User: How does a nanobody grip a site where greasy and charged side chains lie side by side? This one, on a cystatin domain-containing protein from Spirodela intermedia, is mostly β-strand, with aromatic rings and valines set among acids and bases.

Target sequence: MRTQLPSILLLLAVLSAVAFQSHATKGYPTPGWNRIKKVEDYHVQSIARFAVAEHNRQTGDKLEYVRIYRGYVDGQYYRLFIQATDQVKARKYEAVVFEKLWDKVRELVYFRSSS

Starting nanobody: QVQLQESGGGLVQPGGSLRLSCAASGTISSLYLAGWYRQAPGKERELVASILHTGRTEYAESVEGRFTISRDNVKNTLYLQMNSLKPEDTAMYYCRDILNDSWGQGTQVTVSS

Predicted complex (target, then binder):
């Protein structure tokens, strides 16, 4: 580990689930969508919660976040497969979020039902 | 499935401009998120610019203000306008359907005096 820095860069150490690294075995991540190993990581969870909240704001839906069951990262893009409930039934969704931590920008790229 | 073909690369002097094109088979409107990547010799492939189906764009810090990504849904074409080119922009440039992980074959850009 070389320049692991203050709290923004500690959140970018989610990049280790992300940008590179099963630390024990591999170097740099390959180009393309890389599997997130620890979806329970706080930062990844916050992205999923943002996706549900922003979807609700945009559509008027009242979904409640339940969990991430699978996730991928590609640079600043997160692709999360999540469960959320409409207070009747938990359903599966796919959300893609763009994040620039140093600019404090998150944008919901899309949110759709996942079959 | 979308198939992608880049064109428009070439040799250009520092400060010059090039416009890359990416022709898509099928309709480019099916591309929710598309982008341009580049790979310089000895380096990993990196995102240069991306564009959502809504037209919203994002850029790598190193190219912001100099490069512009755009799409033309009538022509089924993704573009990258590159201005104020620098030697460090020398790379193979690839277009990509990011969500479907489909890549073009690449077009070479060489910036040399």
């Amino acid at each position: 580990m070389r320049t692991q820095l203050p709290s923004i860069l500690l959140l970018l150490a989610v990049l280790s689930a992300v940008a590179f690294q099963s630390h024990a075995t591999k170097g740099y991540p390959t180009p393309g969508w890389n599997r997130i190993k620890k979806v329970e990581d706080y930062h990844v969870q916050s992205i999923a919660r943002f996706a549900v909240a922003e979807h609700n704001r945009q559509t008027g839906d009242k979904l409640e976040y339940v969990r991430i069951y699978r996730g991928y990262v590609d640079g600043q893009y997160y692709r999360l497969f999540i469960q959320a409930t409409d207070q009747v039934k938990a359903r599966k969704y796919e959300a893609v979020v763009f994040e620039k931590l140093w600019d404090k920008v998150r944008e919901l790229v899309y949110f759709r039902s996942s079959s | 499935q979308v198939q992608l073909q880049e064109s428009g690369g070439g040799l250009v002097q520092p400060g010059g401009s090039l416009r890359l094109s990416c022709a898509a088979s099928g309709t480019i409107s099916s591309l929710y998120l598309a982008g341009w990547y580049r790979q310089a010799p000895g380096k990993e492939r990196e995102l240069v610019a991306s564009i959502l189906h809504t037209g919203r764009t994002e850029y790598a810090e190193s190219v912001e203000g100099r490069f512009t990504i755009s799409r033309d849904n009538v022509k089924n074409t993704l573009y990258l306008q590159m201005n104020s080119l620098k030697p460090e922009d020398t790379a193979m440039y690839y277009c990509r359907d990011i969500l479907n992980d489909s890549w073009g074959q690449g077009t070479q850009v060489t910036v040399s005096s």

Advisor: It has to cover the nonpolar patches while leaving the charges a partner or access to water. All structures and binding outcomes discussed here come from computation, not measurement. Residues are numbered sequentially along each chain, without an antibody numbering scheme.

User: What does E58R do in the binder's CDR2?

Advisor: It is predicted to weaken binding greatly. In the starting design, E58 rests on target F98 and forms a salt bridge with target K100, though it also lies near the like-charged target E107. With arginine, no reliable binding arrangement emerges. Placing a positive charge by K100 probably costs more than relieving the repulsion from E107 returns.

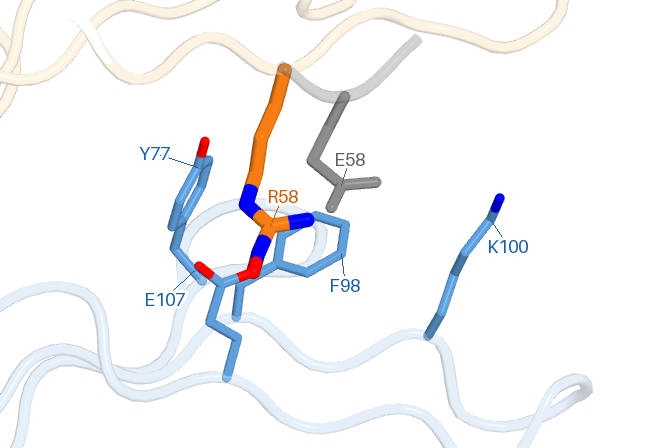
E58R beside target Y77, F98, K100 and E107, with the old side chain gray, the new one orange and target residues blue. Each close-up shows one of several predicted models, with close polar atoms joined by dashes; some don't hold up in repeat predictions, and the text doesn't count them.

User: What about L33I, in CDR1?

Advisor: The predicted effect is positive, and this candidate becomes the best design so far. Leucine touches target Y77, while isoleucine reaches target V109 as well. Binder H53 also meets V109, and at target W33, binder L99 gains a backbone hydrogen bond as binder I98 loses its packing. Branching closer to the backbone may suit this nonpolar patch.

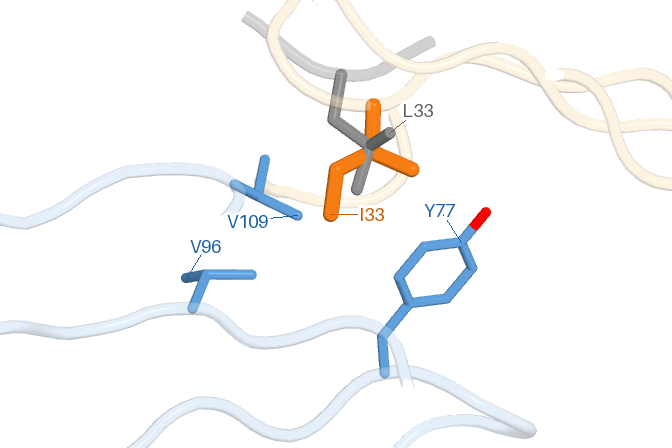
L33I with target Y77, V96 and V109.

User: With I33 in place, how does R56F in CDR2 fare?

Advisor: It is predicted to impair binding. Arginine lies against target F98 and E107 and forms a salt bridge with the latter. Phenylalanine keeps F98 and finds target V105, but abandons E107, and binder L99 loses its bond to target W33. The new nonpolar contact apparently cannot replace the charge pair.

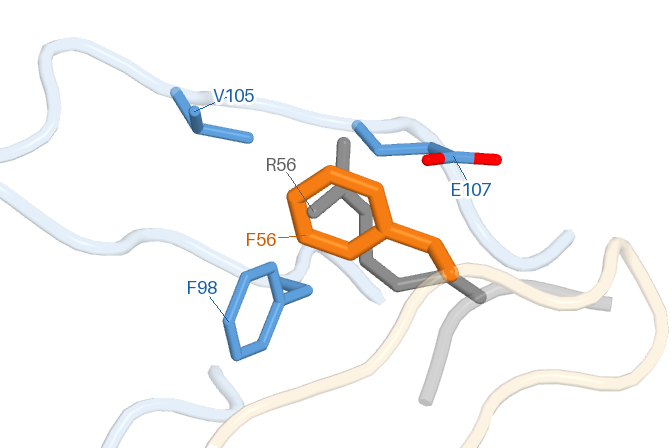
R56F with target F98, V105 and E107.

User: And S50D, also in CDR2?

Advisor: This substitution is predicted to strengthen binding and joins I33 in the best design so far. Serine already hydrogen-bonds to target Y77; aspartate keeps that bond and also presses against the tyrosine. A carboxylate is a good acceptor for a phenolic hydroxyl, which may explain the gain.

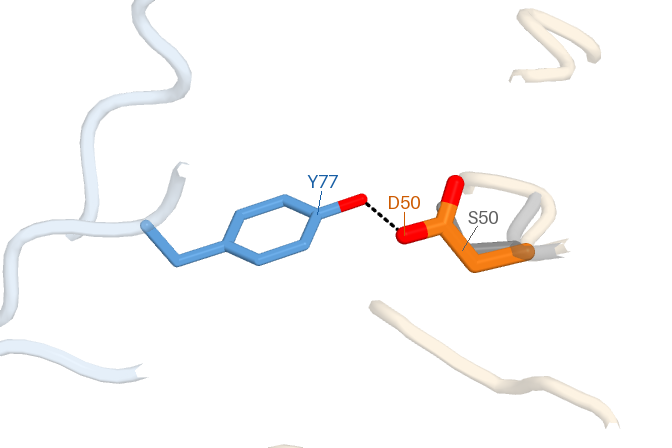
S50D with target Y77.

User: What happens with R96M, at the base of CDR3?

Advisor: The predicted effect is strongly negative. Binder R96 forms a salt bridge with target D74, and the methionine candidate has no dependable docked structure. Methionine is long but uncharged, so it presumably leaves that acid without a partner.

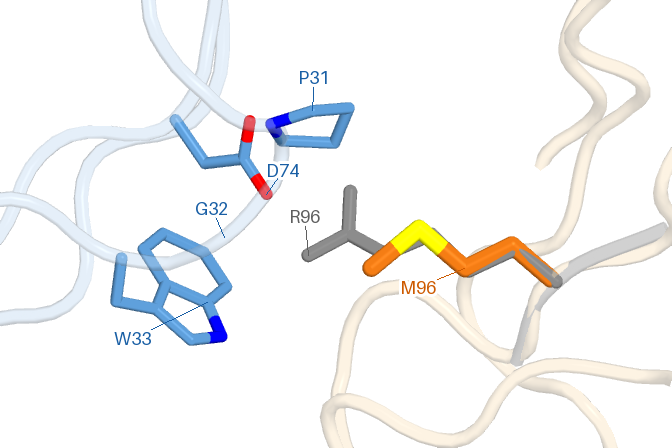
R96M with target P31, G32, W33 and D74.

User: What if I33L restores the CDR1 leucine, now that the binder has D50?

Advisor: Predicted binding is essentially unchanged, and I33 stays. Leucine keeps target Y77 but gives up target V109. Binder L52, H53 and T54 lose contacts with target Y77, V109 and E107 respectively, while binder I98 regains its packing on target W33. These shifts do not explain the tie, which suggests that isoleucine's advantage depends on its surroundings.

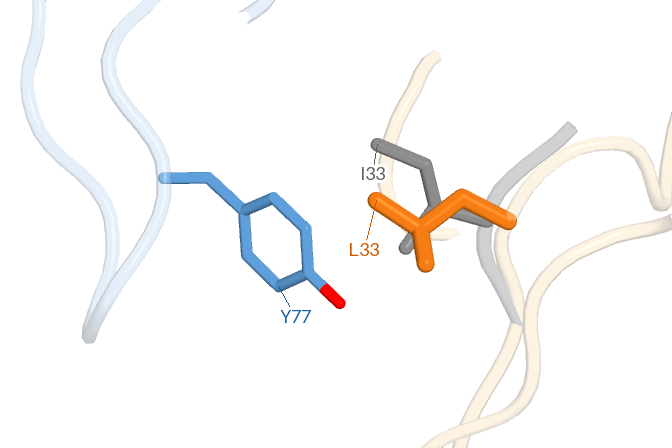
I33L with target Y77, the old binder superimposed on the new pose.

User: How does R96Y compare with the best design so far?

Advisor: It is predicted to impair binding severely. Tyrosine hydrogen-bonds to target D74 in place of the salt bridge. Binder L52 and I98 gain packing on target F98 and W33 respectively, but binder L99 loses its backbone bond to W33. A neutral donor seems a poor substitute for arginine here.

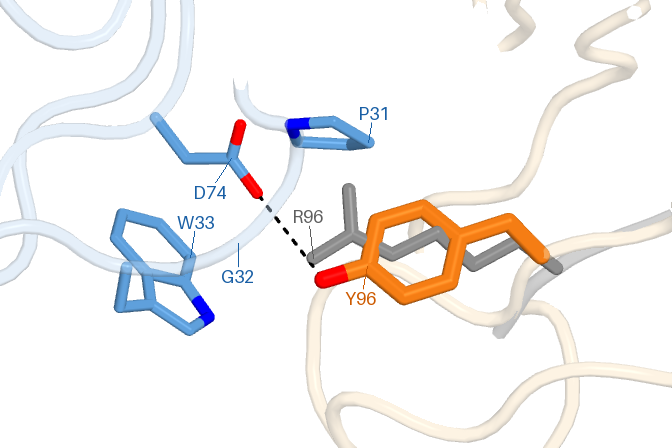
R96Y with target P31, G32, W33 and D74.

User: And R96F?

Advisor: Binding is predicted to weaken sharply, and no trustworthy placement of the binder is found. Phenylalanine offers target D74 neither arginine's charge nor a hydrogen bond donor, a likely reason for the loss.

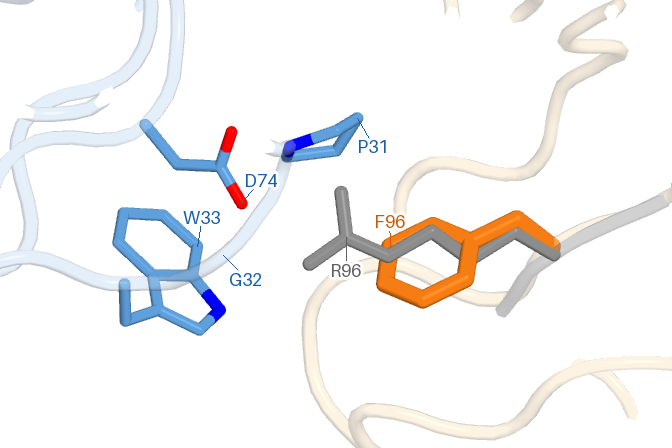
R96F laid onto the earlier design's pose, with target P31, G32, W33 and D74.

User: What does L52F do in CDR2?

Advisor: Its predicted effect is negative. Leucine sits on target Y77 and V109, and the ring extends to target F98 and E107 too. However, binder T54 loses its hydrogen bond to E107, binder R56 leaves F98, and binder L99 loses its bond to target W33. The larger side chain seems to gain contacts at its neighbours' expense.

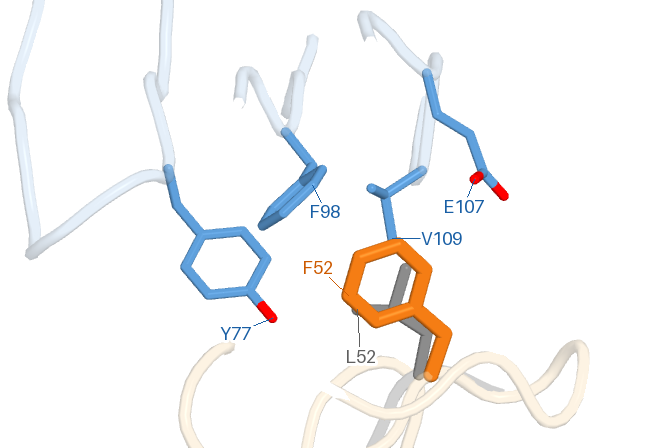
L52F with target Y77, F98, E107 and V109.

User: What about H53F, next door?

Advisor: That candidate is predicted to weaken binding. Histidine and phenylalanine both rest on target V109, so the contacts do not account for the difference. Histidine's polar ring may simply suit this spot better.

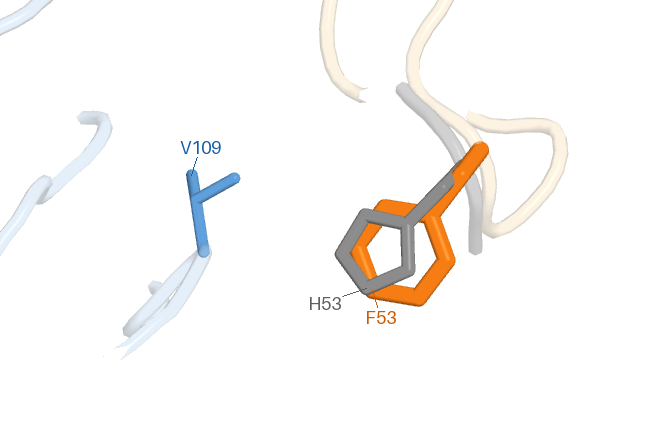
H53F with target V109.

User: How does L99F in CDR3 fare?

Advisor: It is predicted to improve binding greatly, so F99 joins I33 and D50 in the best design so far. Like leucine, it makes backbone hydrogen bonds to target W33 and R79 and lies against R79 and target Y110, but it also reaches target V96. In CDR2, binder H53 gains a hydrogen bond to the backbone of target V109, and binder T54 settles against target E107. The broad ring probably fills this space more fully and helps seat the whole binder.

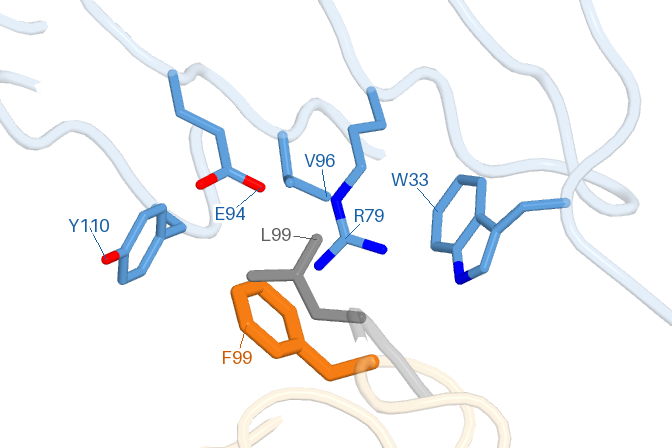
L99F with target W33, R79, E94, V96 and Y110.

User: On that design, what does R96K do?

Advisor: The predicted effect is heavily negative. Lysine still forms the salt bridge with target D74, so the contacts leave the drop unexplained. Since methionine, tyrosine and phenylalanine also fare poorly, the position may need arginine's reach and flat, multi-donor guanidinium group as well as its charge.

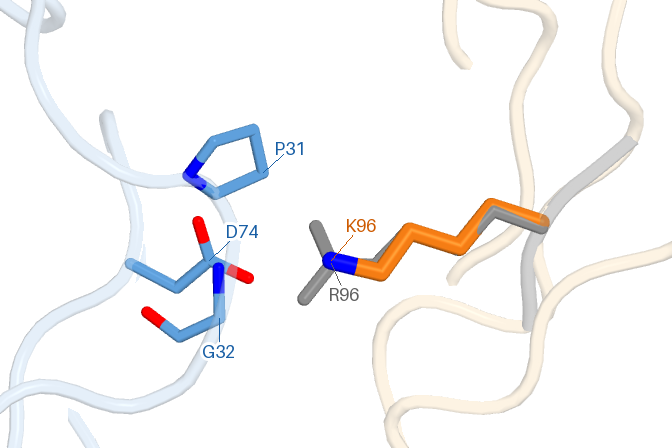
R96K with target P31, G32 and D74, the old binder superimposed on the new pose.

User: And I33L, with F99 present?

Advisor: Here it is predicted to impair binding, so I33 is kept. Leucine again touches target Y77 without target V109. Binder Y32 gains a hydrogen bond to the V109 backbone, but binder H53 loses both its bond and its packing there, and binder L52 leaves Y77. Isoleucine may support the CDR2 arrangement, which could matter more once H53 has that bond to lose.

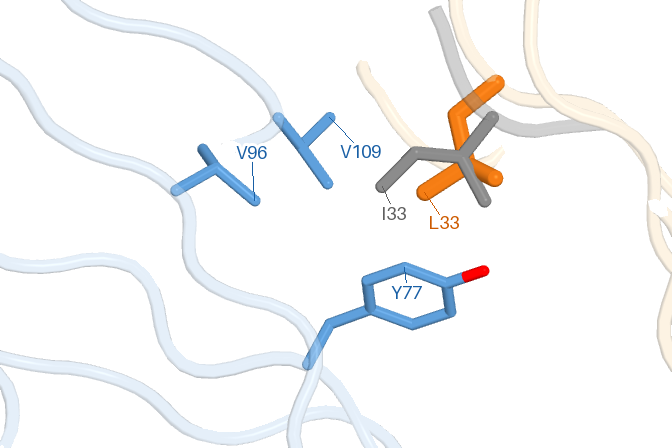
I33L with target Y77, V96 and V109.

User: What is the outcome for F99M?

Advisor: It is predicted to weaken binding markedly. Methionine still meets target V96 and Y110 and keeps the backbone bond to target R79, but loses the packing on R79 and the bond to target W33. The CDR2 contacts that came with F99 vanish too. Reaching V96 thus seems insufficient without the ring's breadth and rigidity.

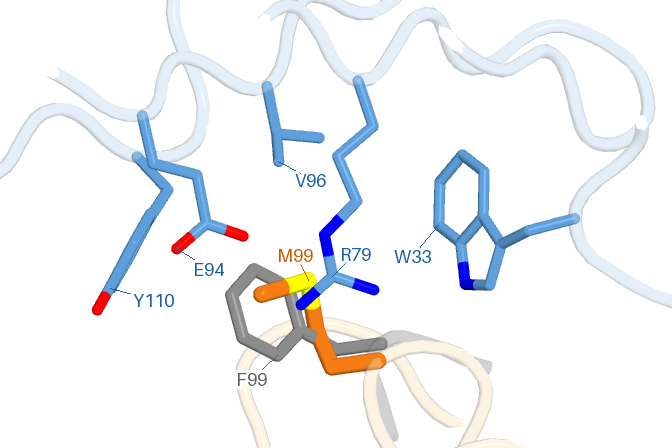
F99M with target W33, R79, E94, V96 and Y110.

User: What about I98P, also in CDR3?

Advisor: A large negative effect is predicted, with no convincing model of the complex. Binder I98 makes a backbone hydrogen bond to target W33. Proline lacks an amide hydrogen and restricts the backbone, either of which could disrupt this pairing.

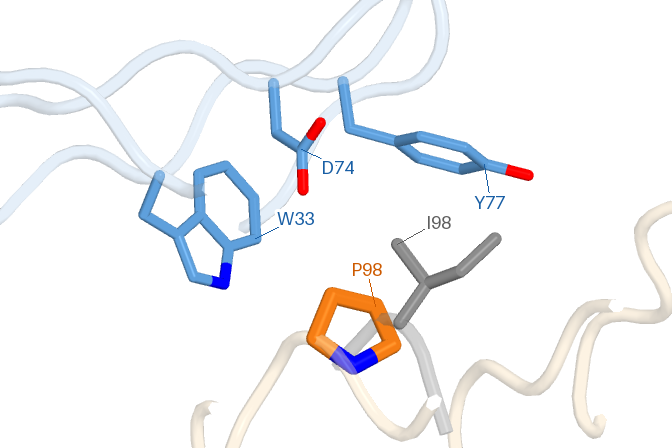
I98P with target W33, D74 and Y77.

User: How does F99N do?

Advisor: This candidate is predicted to impair binding substantially. Asparagine keeps both backbone bonds, still touches target Y110, and adds hydrogen bonds to Y110 and target R79. It loses the packing on R79 and target V96. Polar bonds, which compete with water, apparently do not make up for the lost nonpolar surface.

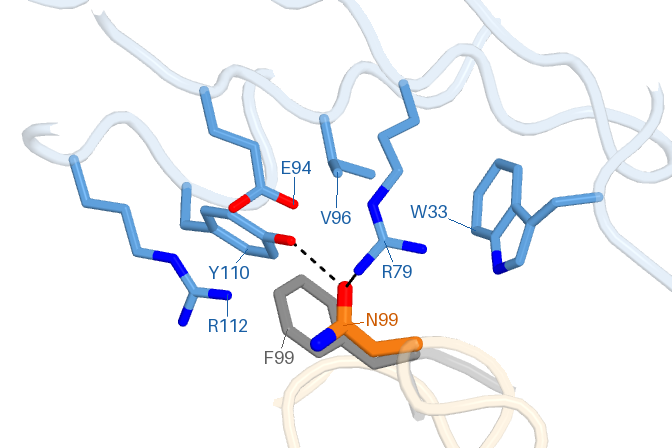
F99N with target W33, R79, E94, V96, Y110 and R112.

User: And D101Y, further along CDR3?

Advisor: Binding is predicted to weaken a great deal. Binder D101 lies against target W33, and the tyrosine candidate yields no reliable bound arrangement. That one contact says little about the cause; the ring may be too bulky, or the acid may help shape the loop.

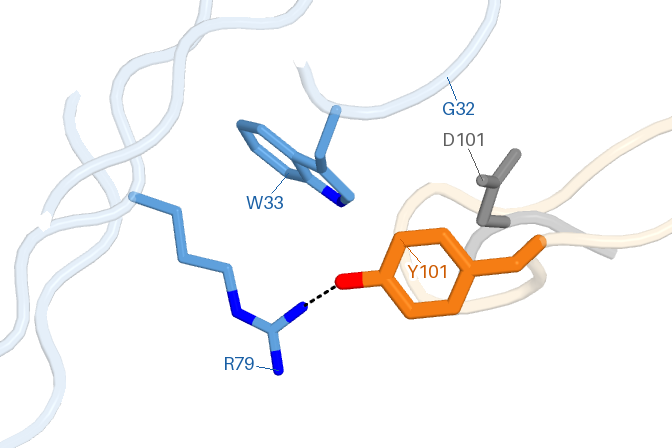
D101Y with target G32, W33 and R79.

User: What does F99G do?

Advisor: The predicted effect is strongly negative. Glycine retains only the backbone bond to target R79, losing the bond to target W33 and all packing on target R79, V96 and Y110. Binder T54 also loses its packing on target E107, though binder R45 picks up target P31. Removing the side chain probably leaves a gap and loosens the loop.

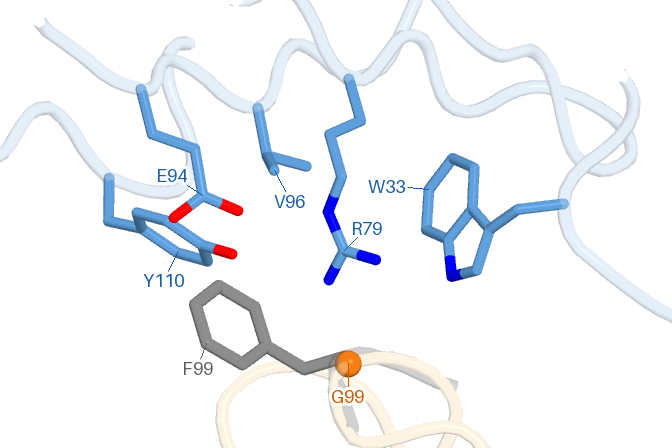
F99G with target W33, R79, E94, V96 and Y110.

User: What about L52F with F99 present?

Advisor: It is predicted to impair binding considerably. Leucine now already touches target Y77, F98 and V109, so the ring adds only target E107. Meanwhile, binder H53 loses its bond to the V109 backbone and binder T54 its packing on E107. As before, the extra bulk seems to unsettle CDR2.

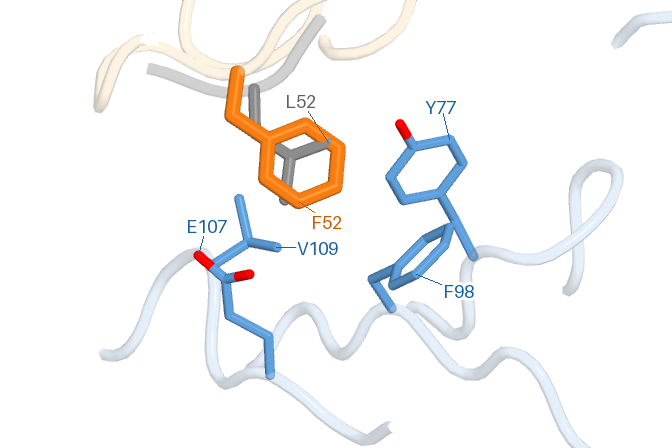
L52F with target Y77, F98, E107 and V109.

User: Which design comes out best overall?

Advisor: The one carrying L33I/S50D/L99F. It is predicted to bind far more strongly than the starting nanobody, and its interface is modelled with confidence.

Final nanobody: QVQLQESGGGLVQPGGSLRLSCAASGTISSLYIAGWYRQAPGKERELVADILHTGRTEYAESVEGRFTISRDNVKNTLYLQMNSLKPEDTAMYYCRDIFNDSWGQGTQVTVSS

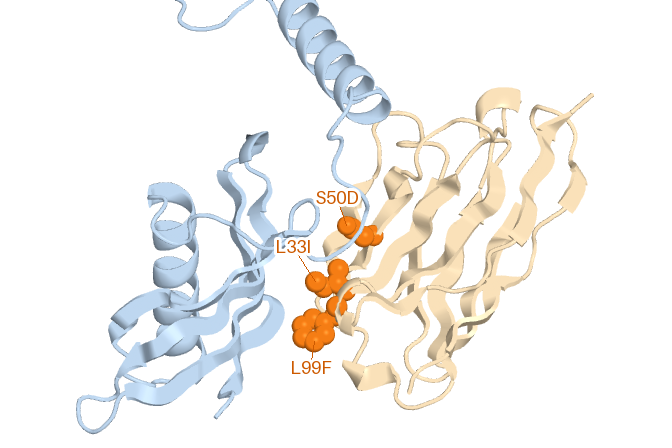
The whole final complex, with the target pale blue, the binder pale orange and the side chains that differ from the start as orange spheres.

User: So what does this target want from a binder?

Advisor: In CDR3, the predictions favor an aromatic ring at binder position 99, with phenylalanine covering target R79, V96 and Y110. They also favor keeping the backbone hydrogen bonds from binder 98 and 99 to target W33 and R79, and keeping binder D101 against W33.

Over target Y77, F98 and V109, they favor compact aliphatic side chains: leucine at binder 52 and, depending on context, isoleucine at 33. Binder D50 supplies an acceptor for Y77, and binder H53 a partner for the V109 backbone. The target's charges are best met by binder R96 at D74, R56 at E107 and E58 at K100, with even lysine a poor replacement at 96.

On the binder, the predictions argue against reversing the charge at 58, proline at 98, a flexible, polar or absent side chain at 99, phenylalanine at 52, 53 or 56, and tyrosine at 101. Added bulk is favored where it fills space while preserving the surrounding hydrogen bonds and salt bridges.